Designing an antibody against a Rhizobium curlin repeat protein

Our target was a curlin associated repeat-containing protein from Rhizobium. The site was a largely hydrophobic face of beta strands, bordered by loops carrying charged and polar residues.

The target had this sequence: MSTRTLLFSAAFALVSTAAFAGGNVSVTSQSGNGNVSAIGQVGHGNFAGIGQVGKGNYGQSIQTGRDNISATAQFGKNNQSYTTQAGRDNLSATVQFSHGNYSETTQSGKNNTSVTVQH

We began with this antibody Fv: VH: QVQLVESGPALVKPTQTLTLTCSFSGFSLSTDEMIVSWIRQPPGKALEWLALIIGGVIKYYSSSLKTRLTISKDTSKSQVVLTMTNMDPVDTATYYCARGPTRTGNYYDDTELWGRGTLVTVSS VL: QPVLTQPPSASGTPGQRVTISCSGSSSNSGLRRLSWYQQVPGTAPKLLIYGYDSRPSGVPDRFSGSKSATSASLAISGLQSEDEADYYCAAIRTSYGIEVVFGGGTKLTVL

In silico complex, binder last:
């Protein structure tokens, strides 16, 4: 029953936000075996897309703020991607091919743009 | 330094498929590290976005035209290709390619570079 | 119908400050990274402002952008005859993906 109070508080915040602002959007697509994606979005108007083709890829996007855009594509095996955006209107795109690539992108502030491609 | 040049046919018949190429030249990093877009402008009318490609592989399309459009990177030639099927006279426009922010030498270039455009006329 | 609405025209005299507005078709359009472009007739567009208020290298500081609760504005101070051009806003809209939308354009006449 104690979790009911926390959900109620979250429901109040969600209802207030839903009445006046665009929501967050997450899109994931996974093909193959053992791929993992994780998306965390706090705020509104954030977009996160993660596409994975292959085996054992791990993709994570964490967005805090508004109107941030993250796009991640992983093709191959055991690639790891971590994207963190804090602020507004930041754009990050990450593409990983082959196997065993590691990428970490952190954006703070506004209007930052990052494009990373690993082969 | 970096130049974008659109190339393709000046005249296309209705129902044919249009193929346009955006070529990059000059001193530049790989087009894989760029956001490349295609935009068109019918004579005397507003700009209309068609598609973009990020990092050579992440692709997005205009919702109204997505069934007719394909964007790709030709990895062997430093080129981005747009294909548009089933052309119609209303598709007559100047077609532009554009490059978003990128690193140029020791500087981050936060500008956007456009090609000069190529006019495509769709007529019998 | 247009997702982004601009006045079709604007005018000013040399030295004046002029503003051009850009608004979404609804109050909750969720526009992102709104940008302003200048297009001199017969030429390709040139990026003036990105992300509402950021100016790329090489653009004079007399061009500025701002955001209000419901719209965005391009301001041109110290208006010059070469500023006579068409001006477009553009923004990113998302649903299941990324889509760029342009406004209808504003023809600026310098009197």

Everything said here about structures and binding came from computation, and none of it was measured. Numbering runs sequentially along each chain, and I will always label antibody residues heavy or light.

At the outset, heavy I35, I54, V57 and I58 covered the strands, including target A71, A73, L91, A93, V95, F97 and V115. The light chain made polar contacts around target D67, R88, D89 and N111, while CDR-L3 rested on target F47 and I69. A script chose the replacements, applying each set to the best design so far, which I will call the working design.

In round one, owing to heavy I58M + light R32K, the complex was predicted to strengthen greatly. The methionine, in CDR-H2, kept isoleucine's contacts with target A71, A73 and V95 and added T72, perhaps because a flexible chain spreads well over small residues. The lysine, in CDR-L1, kept the hydrogen bond to the backbone of target G45 but lost the salt bridge to D67. Heavy Y60 also gained contact with target F12. Neither replacement could be credited alone, and both entered the working design.

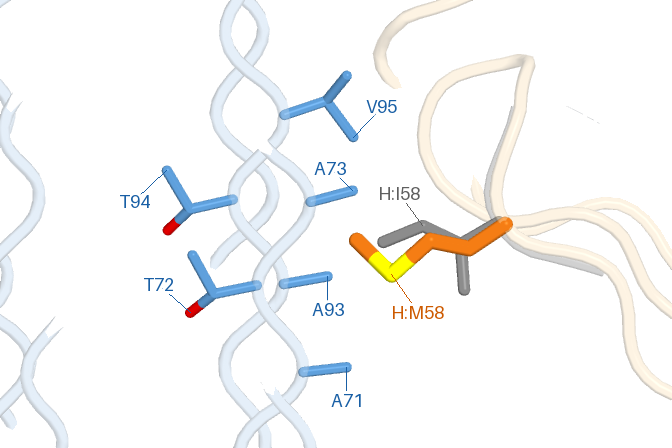
Heavy I58M beside target A71, T72, A73 and V95, with the old side chain in gray laid onto the new pose, the new one in orange and target residues in blue. Only one of the repeated predictions is pictured each time, with dashes for its possible hydrogen bonds; the text follows the consensus of the predictions, so the two can differ.

For the heavy M58P + light G51R variant of round two, predicted affinity declined sharply. No reliable bound arrangement emerged, so I can only reason from the old contacts. Proline may have distorted CDR-H2, while arginine may have crowded the spot where light G51 had made backbone hydrogen bonds to target R88 and N111.

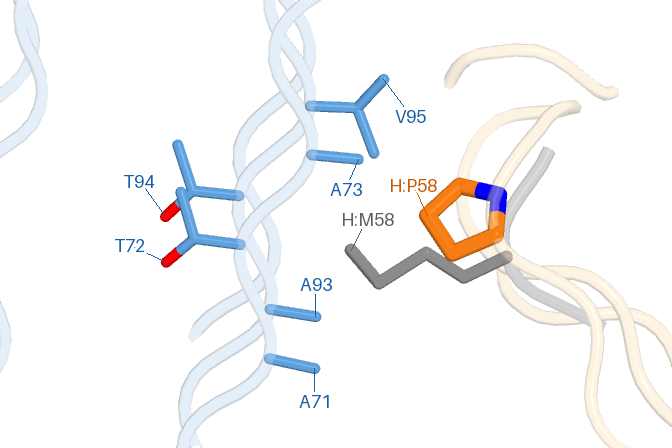
Heavy M58P with target A71, T72, A73 and V95.

Round three's variant, heavy Y60F + light R33L, was expected to associate far less readily than the working design. It could not be placed with confidence. Light R33 had hydrogen bonded to target T113 and the backbone of D89 and N112, which a leucine side chain cannot do. That seemed a likelier cost than removing a hydroxyl from the ring beside target F12, though the two were not separated.

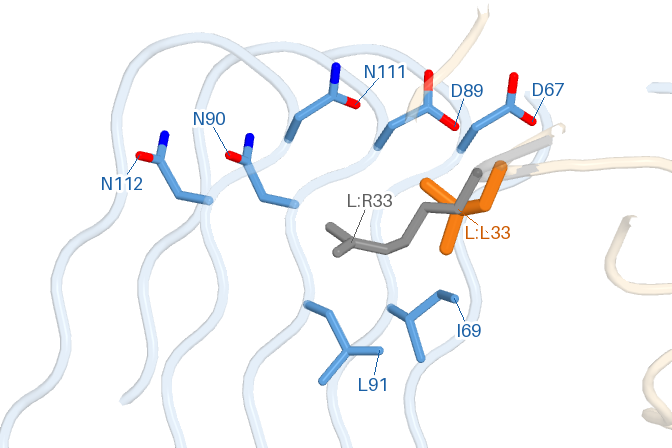
Light R33L laid onto the earlier pose, near target D89, L91 and N112.

In round four, with heavy M58Y + heavy R103F + light K32I + light Y50Q, the modelled complex weakened severely. Its geometry was uncertain. A rigid tyrosine may have fitted poorly over target A71 and A73, and the light replacements put contacts with target G45 and N111 at risk. Heavy R103 had made no lasting contact.

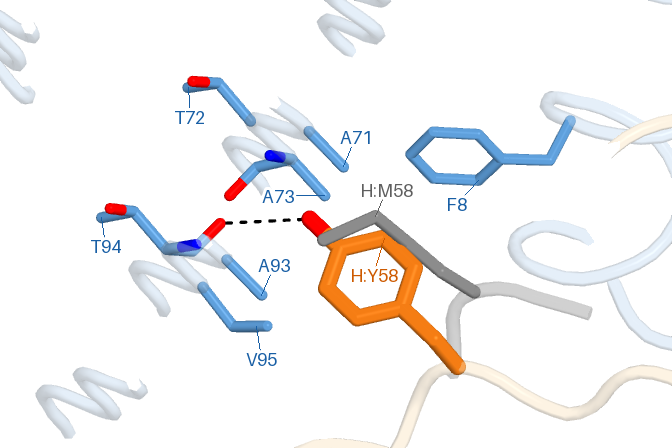
Heavy M58Y among target F8, A71, A73 and V95.

For heavy V57L + light G51Q, in round five, computed affinity fell steeply. There was no trustworthy structure to inspect. Leucine might have been too long where valine met target V95 and F97, or glutamine too bulky for the glycine's place beside target N111.

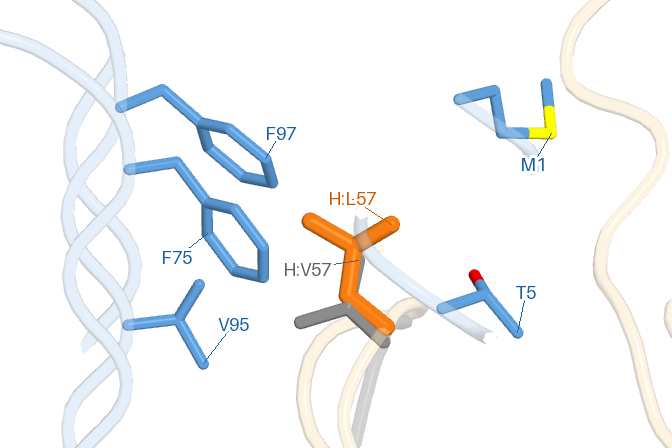
Heavy V57L laid onto the earlier pose, near target F75, V95 and F97.

Round six brought heavy I54R + heavy M58V + heavy R103Y + light S54T, a variant predicted to bind far less readily. No dependable binding mode appeared. Arginine put a charge where heavy I54 had lain against target A93, plausibly a poor match for a hydrophobic face. Valine lacked methionine's reach, and threonine might have disturbed the hydrogen bond from light S54 to target N111.

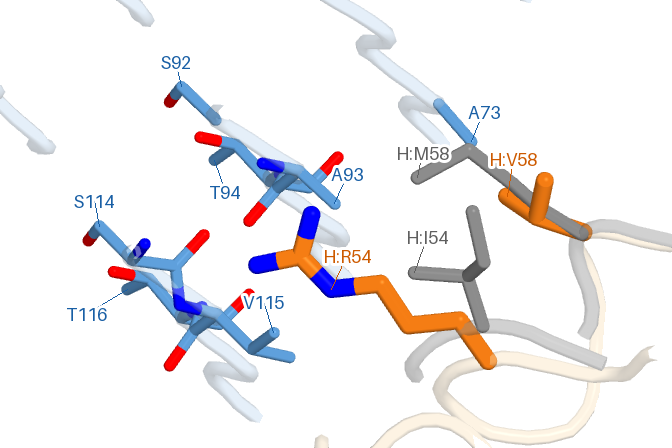
Heavy M58V + heavy I54R laid onto the earlier pose, with target A73, A93 and V115.

In round seven, owing to light K32P + light Y96D, the complex was predicted to weaken. Proline still touched target D67 but lost the hydrogen bond to G45 and the packing against I69, suggesting that a long, basic side chain suited this spot. The aspartate made no stable contact where tyrosine had grazed target S16. Elsewhere, light Y52 parted from target D89, and heavy Y60 from target F12.

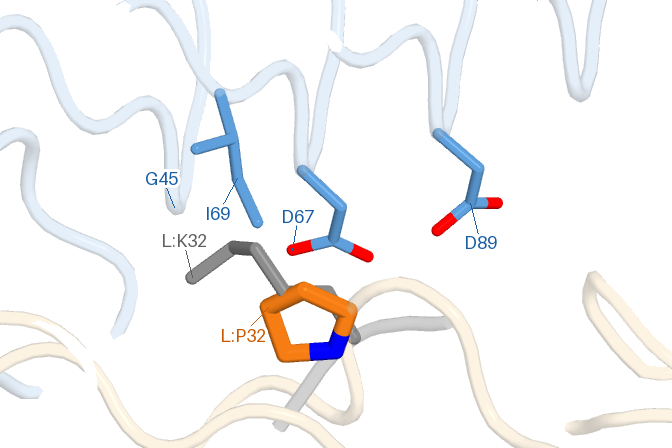
Light K32P with target G45, D67, I69 and D89.

For round eight's heavy Y60A + light G51L + light S95L + light I98N, predicted affinity dropped a long way. The antibody's position was unresolved. The set removed hydrophobic partners of target F12 and F47 and again put bulk in place of light G51, so several explanations remained open.

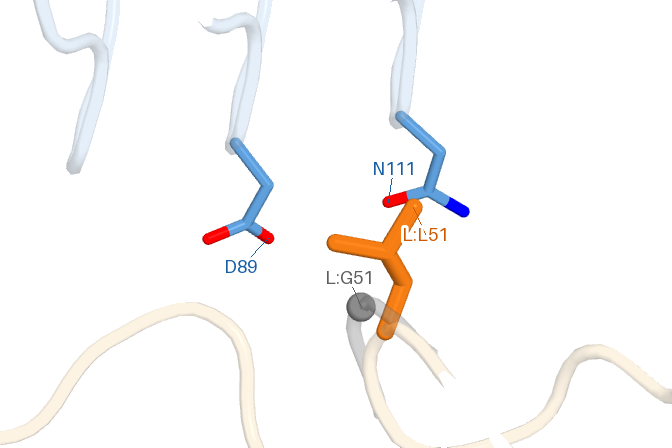
Light G51L beside target D89 and N111.

In round nine, heavy G55Q + heavy P101A + heavy Y108L + light G51A gave a variant expected to associate much less readily. Again no convincing arrangement was found. The three heavy residues had only brushed the target, whereas light G51 had been hydrogen bonded to it. Even alanine may have been too large there, although changing a glycine and a proline could also have reshaped the heavy loops.

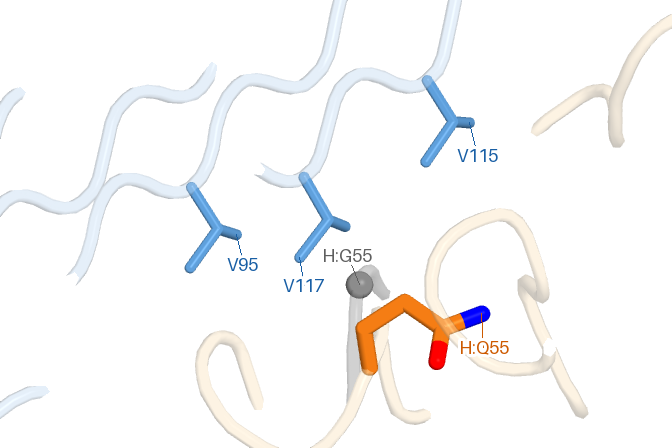
Heavy G55Q laid onto the earlier pose, near target V95, V115 and V117.

In round ten, with heavy I54V + heavy Y60I + heavy T104L + light S95V, the modelled complex stayed about as strong as before. Heavy V54 only skimmed target A93, heavy I60 let go of target F12, and heavy M58 lost target A73. A new backbone hydrogen bond from heavy K59 to target S9 may have compensated. Heavy L104 and light V95 made little or no contact. The grip on target F12 thus looked dispensable, and the working design stayed unchanged.

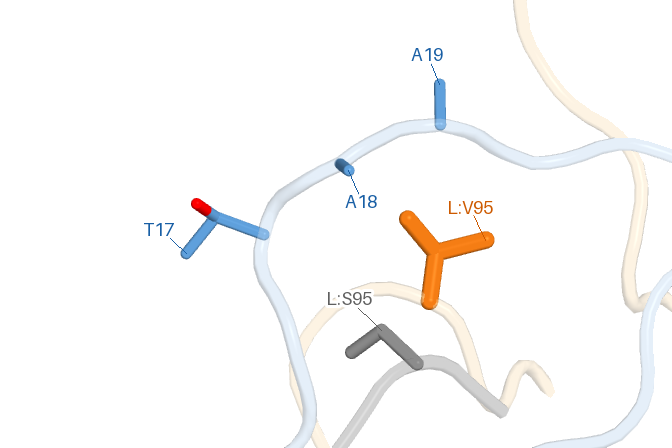
Light S95V with target T17, A18 and A19.

For heavy M58E + light R33M, in round eleven, predicted affinity declined. Glutamate retained only target A73, as might be expected of a charge on a nonpolar patch. Light M33 lay against target I69, D89, N90 and L91 and kept its own backbone bond to D89, but arginine's other hydrogen bonds were gone. The added packing apparently did not cover the combined losses.

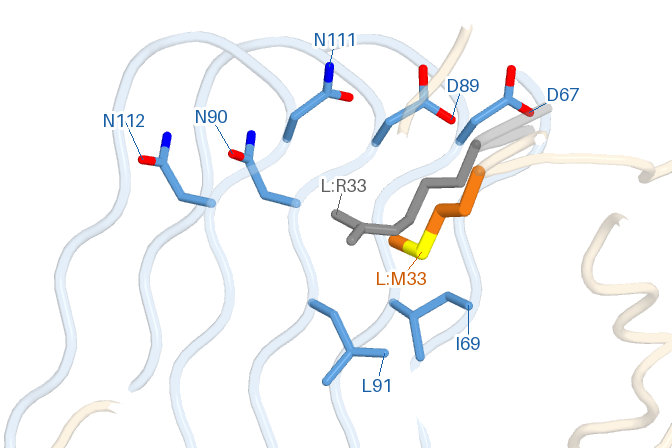
Light R33M among target I69, D89, N90, L91 and N112.

Round twelve's heavy D32H + light T94L variant was computed to associate less readily than the working design. Leucine kept target F47 and added F20, but histidine lost the aspartate's hydrogen bond to target H119 and most of its contact with V117. Light Y52 also left target D89. Those losses may have outweighed the new hydrophobic contact.

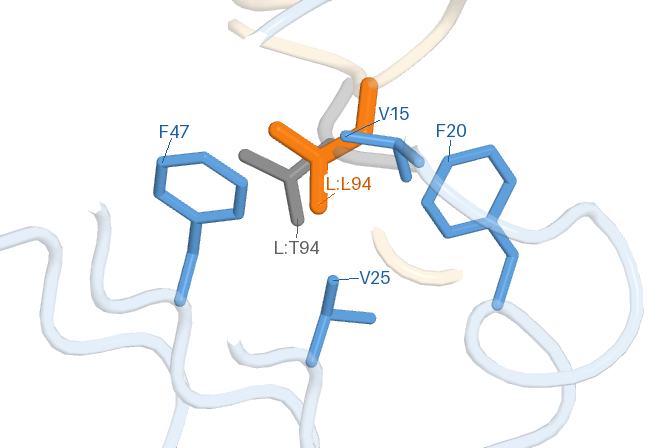
Light T94L with target V15, F20, V25 and F47.

In round thirteen, owing to heavy D32G + heavy E33T + heavy Y108L + light Y50R, the complex was predicted to weaken. The hydrogen bond to target H119 disappeared again, although heavy T33 took over the packing on target V117. Heavy L108 lost a faint contact with target T113, light R50 traded packing on target N111 for a backbone hydrogen bond, and light I98 slipped off target F47. The repeated loss at target H119 hinted that heavy D32 mattered.

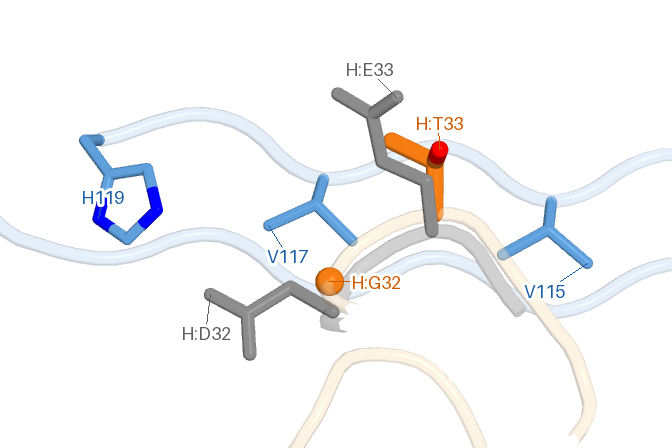
Heavy D32G + heavy E33T beside target V115, V117 and H119.

For heavy V57S + heavy Y60M + heavy Y61R + light S54G, in round fourteen, modelled affinity fell. Heavy S57 kept target F97 but lost V95, and light G54 gave up the hydrogen bond to target N111. Heavy M60 still met target F12, heavy R61 hardly reached the target, and heavy M58 lost target A73. Thinner cover on the strands and the missing polar bond were both plausible causes.

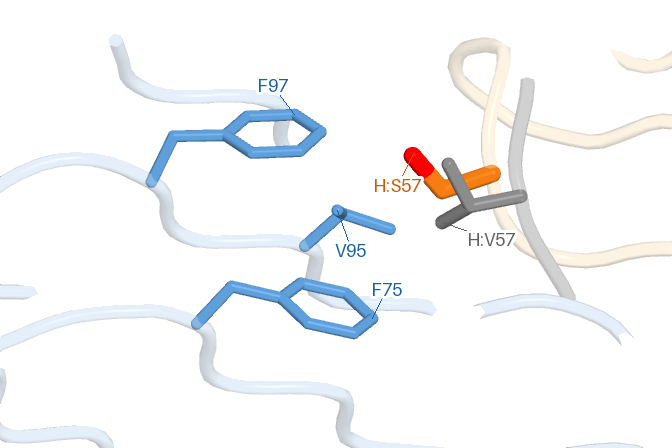
Heavy V57S with target F75, V95 and F97.

Round fifteen tried light S29L + light D53S + light T94D + light G97E, and this variant was predicted to bind less readily. Light D53 had formed salt bridges with target R88 and K110, which serine could not replace. Light D94 lost threonine's contact with target F47 and sat near target D67, where like charges would repel. Light L29 and E97 touched only faintly, so poorer charge matching seemed the likeliest explanation.

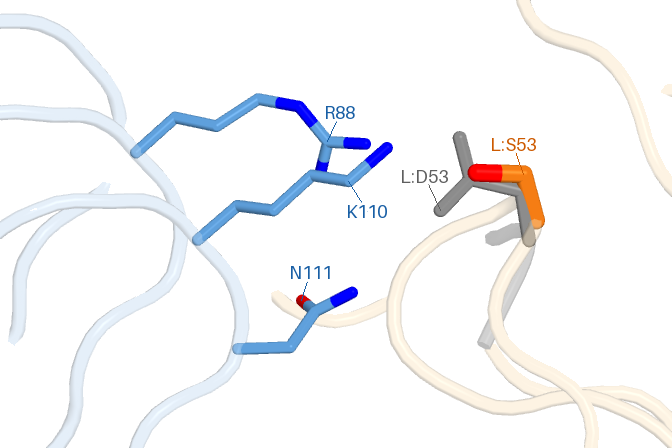
Light D53S beside target R88, K110 and N111.

In round sixteen, with light R93H + light Y96D, the predicted strength of the complex held roughly steady. Light position 93 had no persistent contact before or after, while light D96 now met target A13. Heavy Y108 gained a hydrogen bond to the backbone of target T113, and heavy Y60 lost target F12. The pair was not kept, but it suggested that light K32P had been the costly change in round seven.

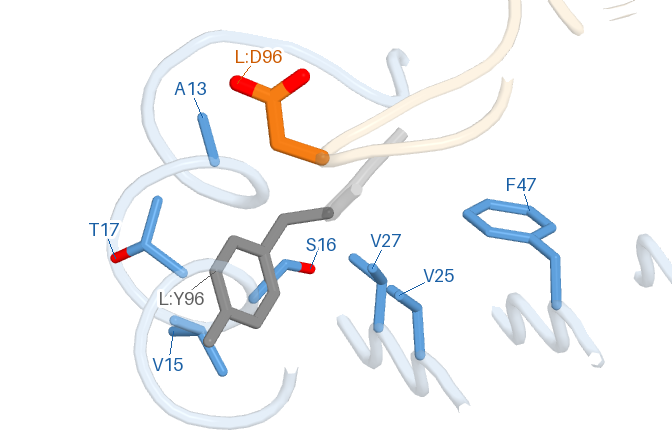
Light Y96D with target A13, S16, V25 and F47.

For heavy T31I + heavy K59N + light R93H + light G97S, in round seventeen, predicted affinity improved. Heavy I31 and light H93 made no stable contact, and light S97 grazed target F47 as glycine had. Heavy N59 exchanged lysine's packing on target T5 for a glancing touch on S9. These contacts did not explain the gain, and all four replacements were carried forward together.

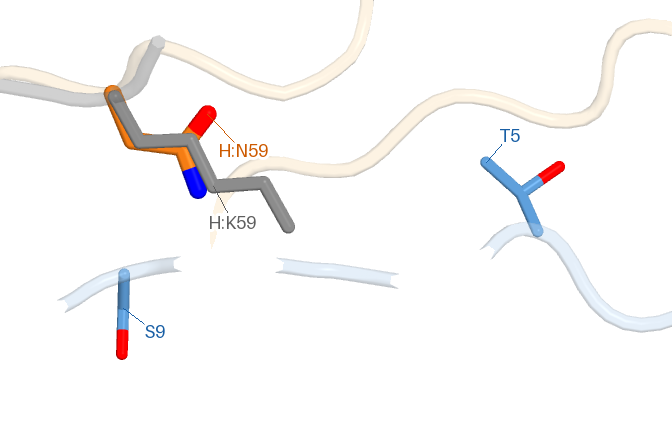
Heavy K59N with target T5 and S9.

That made the overall best design heavy T31I + heavy I58M + heavy K59N + light R32K + light R93H + light G97S. It was predicted to bind far better than the start, with a confidently modelled interface.

Its sequence was: VH: QVQLVESGPALVKPTQTLTLTCSFSGFSLSIDEMIVSWIRQPPGKALEWLALIIGGVMNYYSSSLKTRLTISKDTSKSQVVLTMTNMDPVDTATYYCARGPTRTGNYYDDTELWGRGTLVTVSS VL: QPVLTQPPSASGTPGQRVTISCSGSSSNSGLKRLSWYQQVPGTAPKLLIYGYDSRPSGVPDRFSGSKSATSASLAISGLQSEDEADYYCAAIHTSYSIEVVFGGGTKLTVL

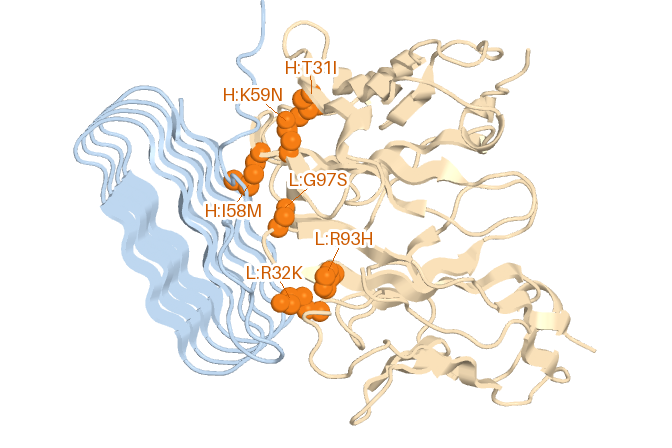
The whole final complex, with the target in pale blue, the antibody in pale orange and side chains that differ from the start as orange spheres.

So what did this target want? Because replacements always came in groups, my answers are inferences. On the strands, the predictions favored hydrophobic side chains: heavy M58 across target A71 to A73 and V95, heavy V57 against target V95 and F97, and heavy I54 over target A93, where valine also seemed tolerable. They favored heavy D32 beside target H119, and uncharged light T94 and I98 against target F47.

Along the loops, they favored specific polar partners: light K32 by target G45 and D67, light R33 bonding to target D89, N112 and T113, light D53 pairing with target R88 and K110, and light S54 on target N111. They also favored keeping light G51, since every variant that replaced it fared far worse. What they disfavored was charge or polarity on the hydrophobic strands, proline at contact positions, acid near target D67, and giving up hydrogen bonds in exchange for extra packing.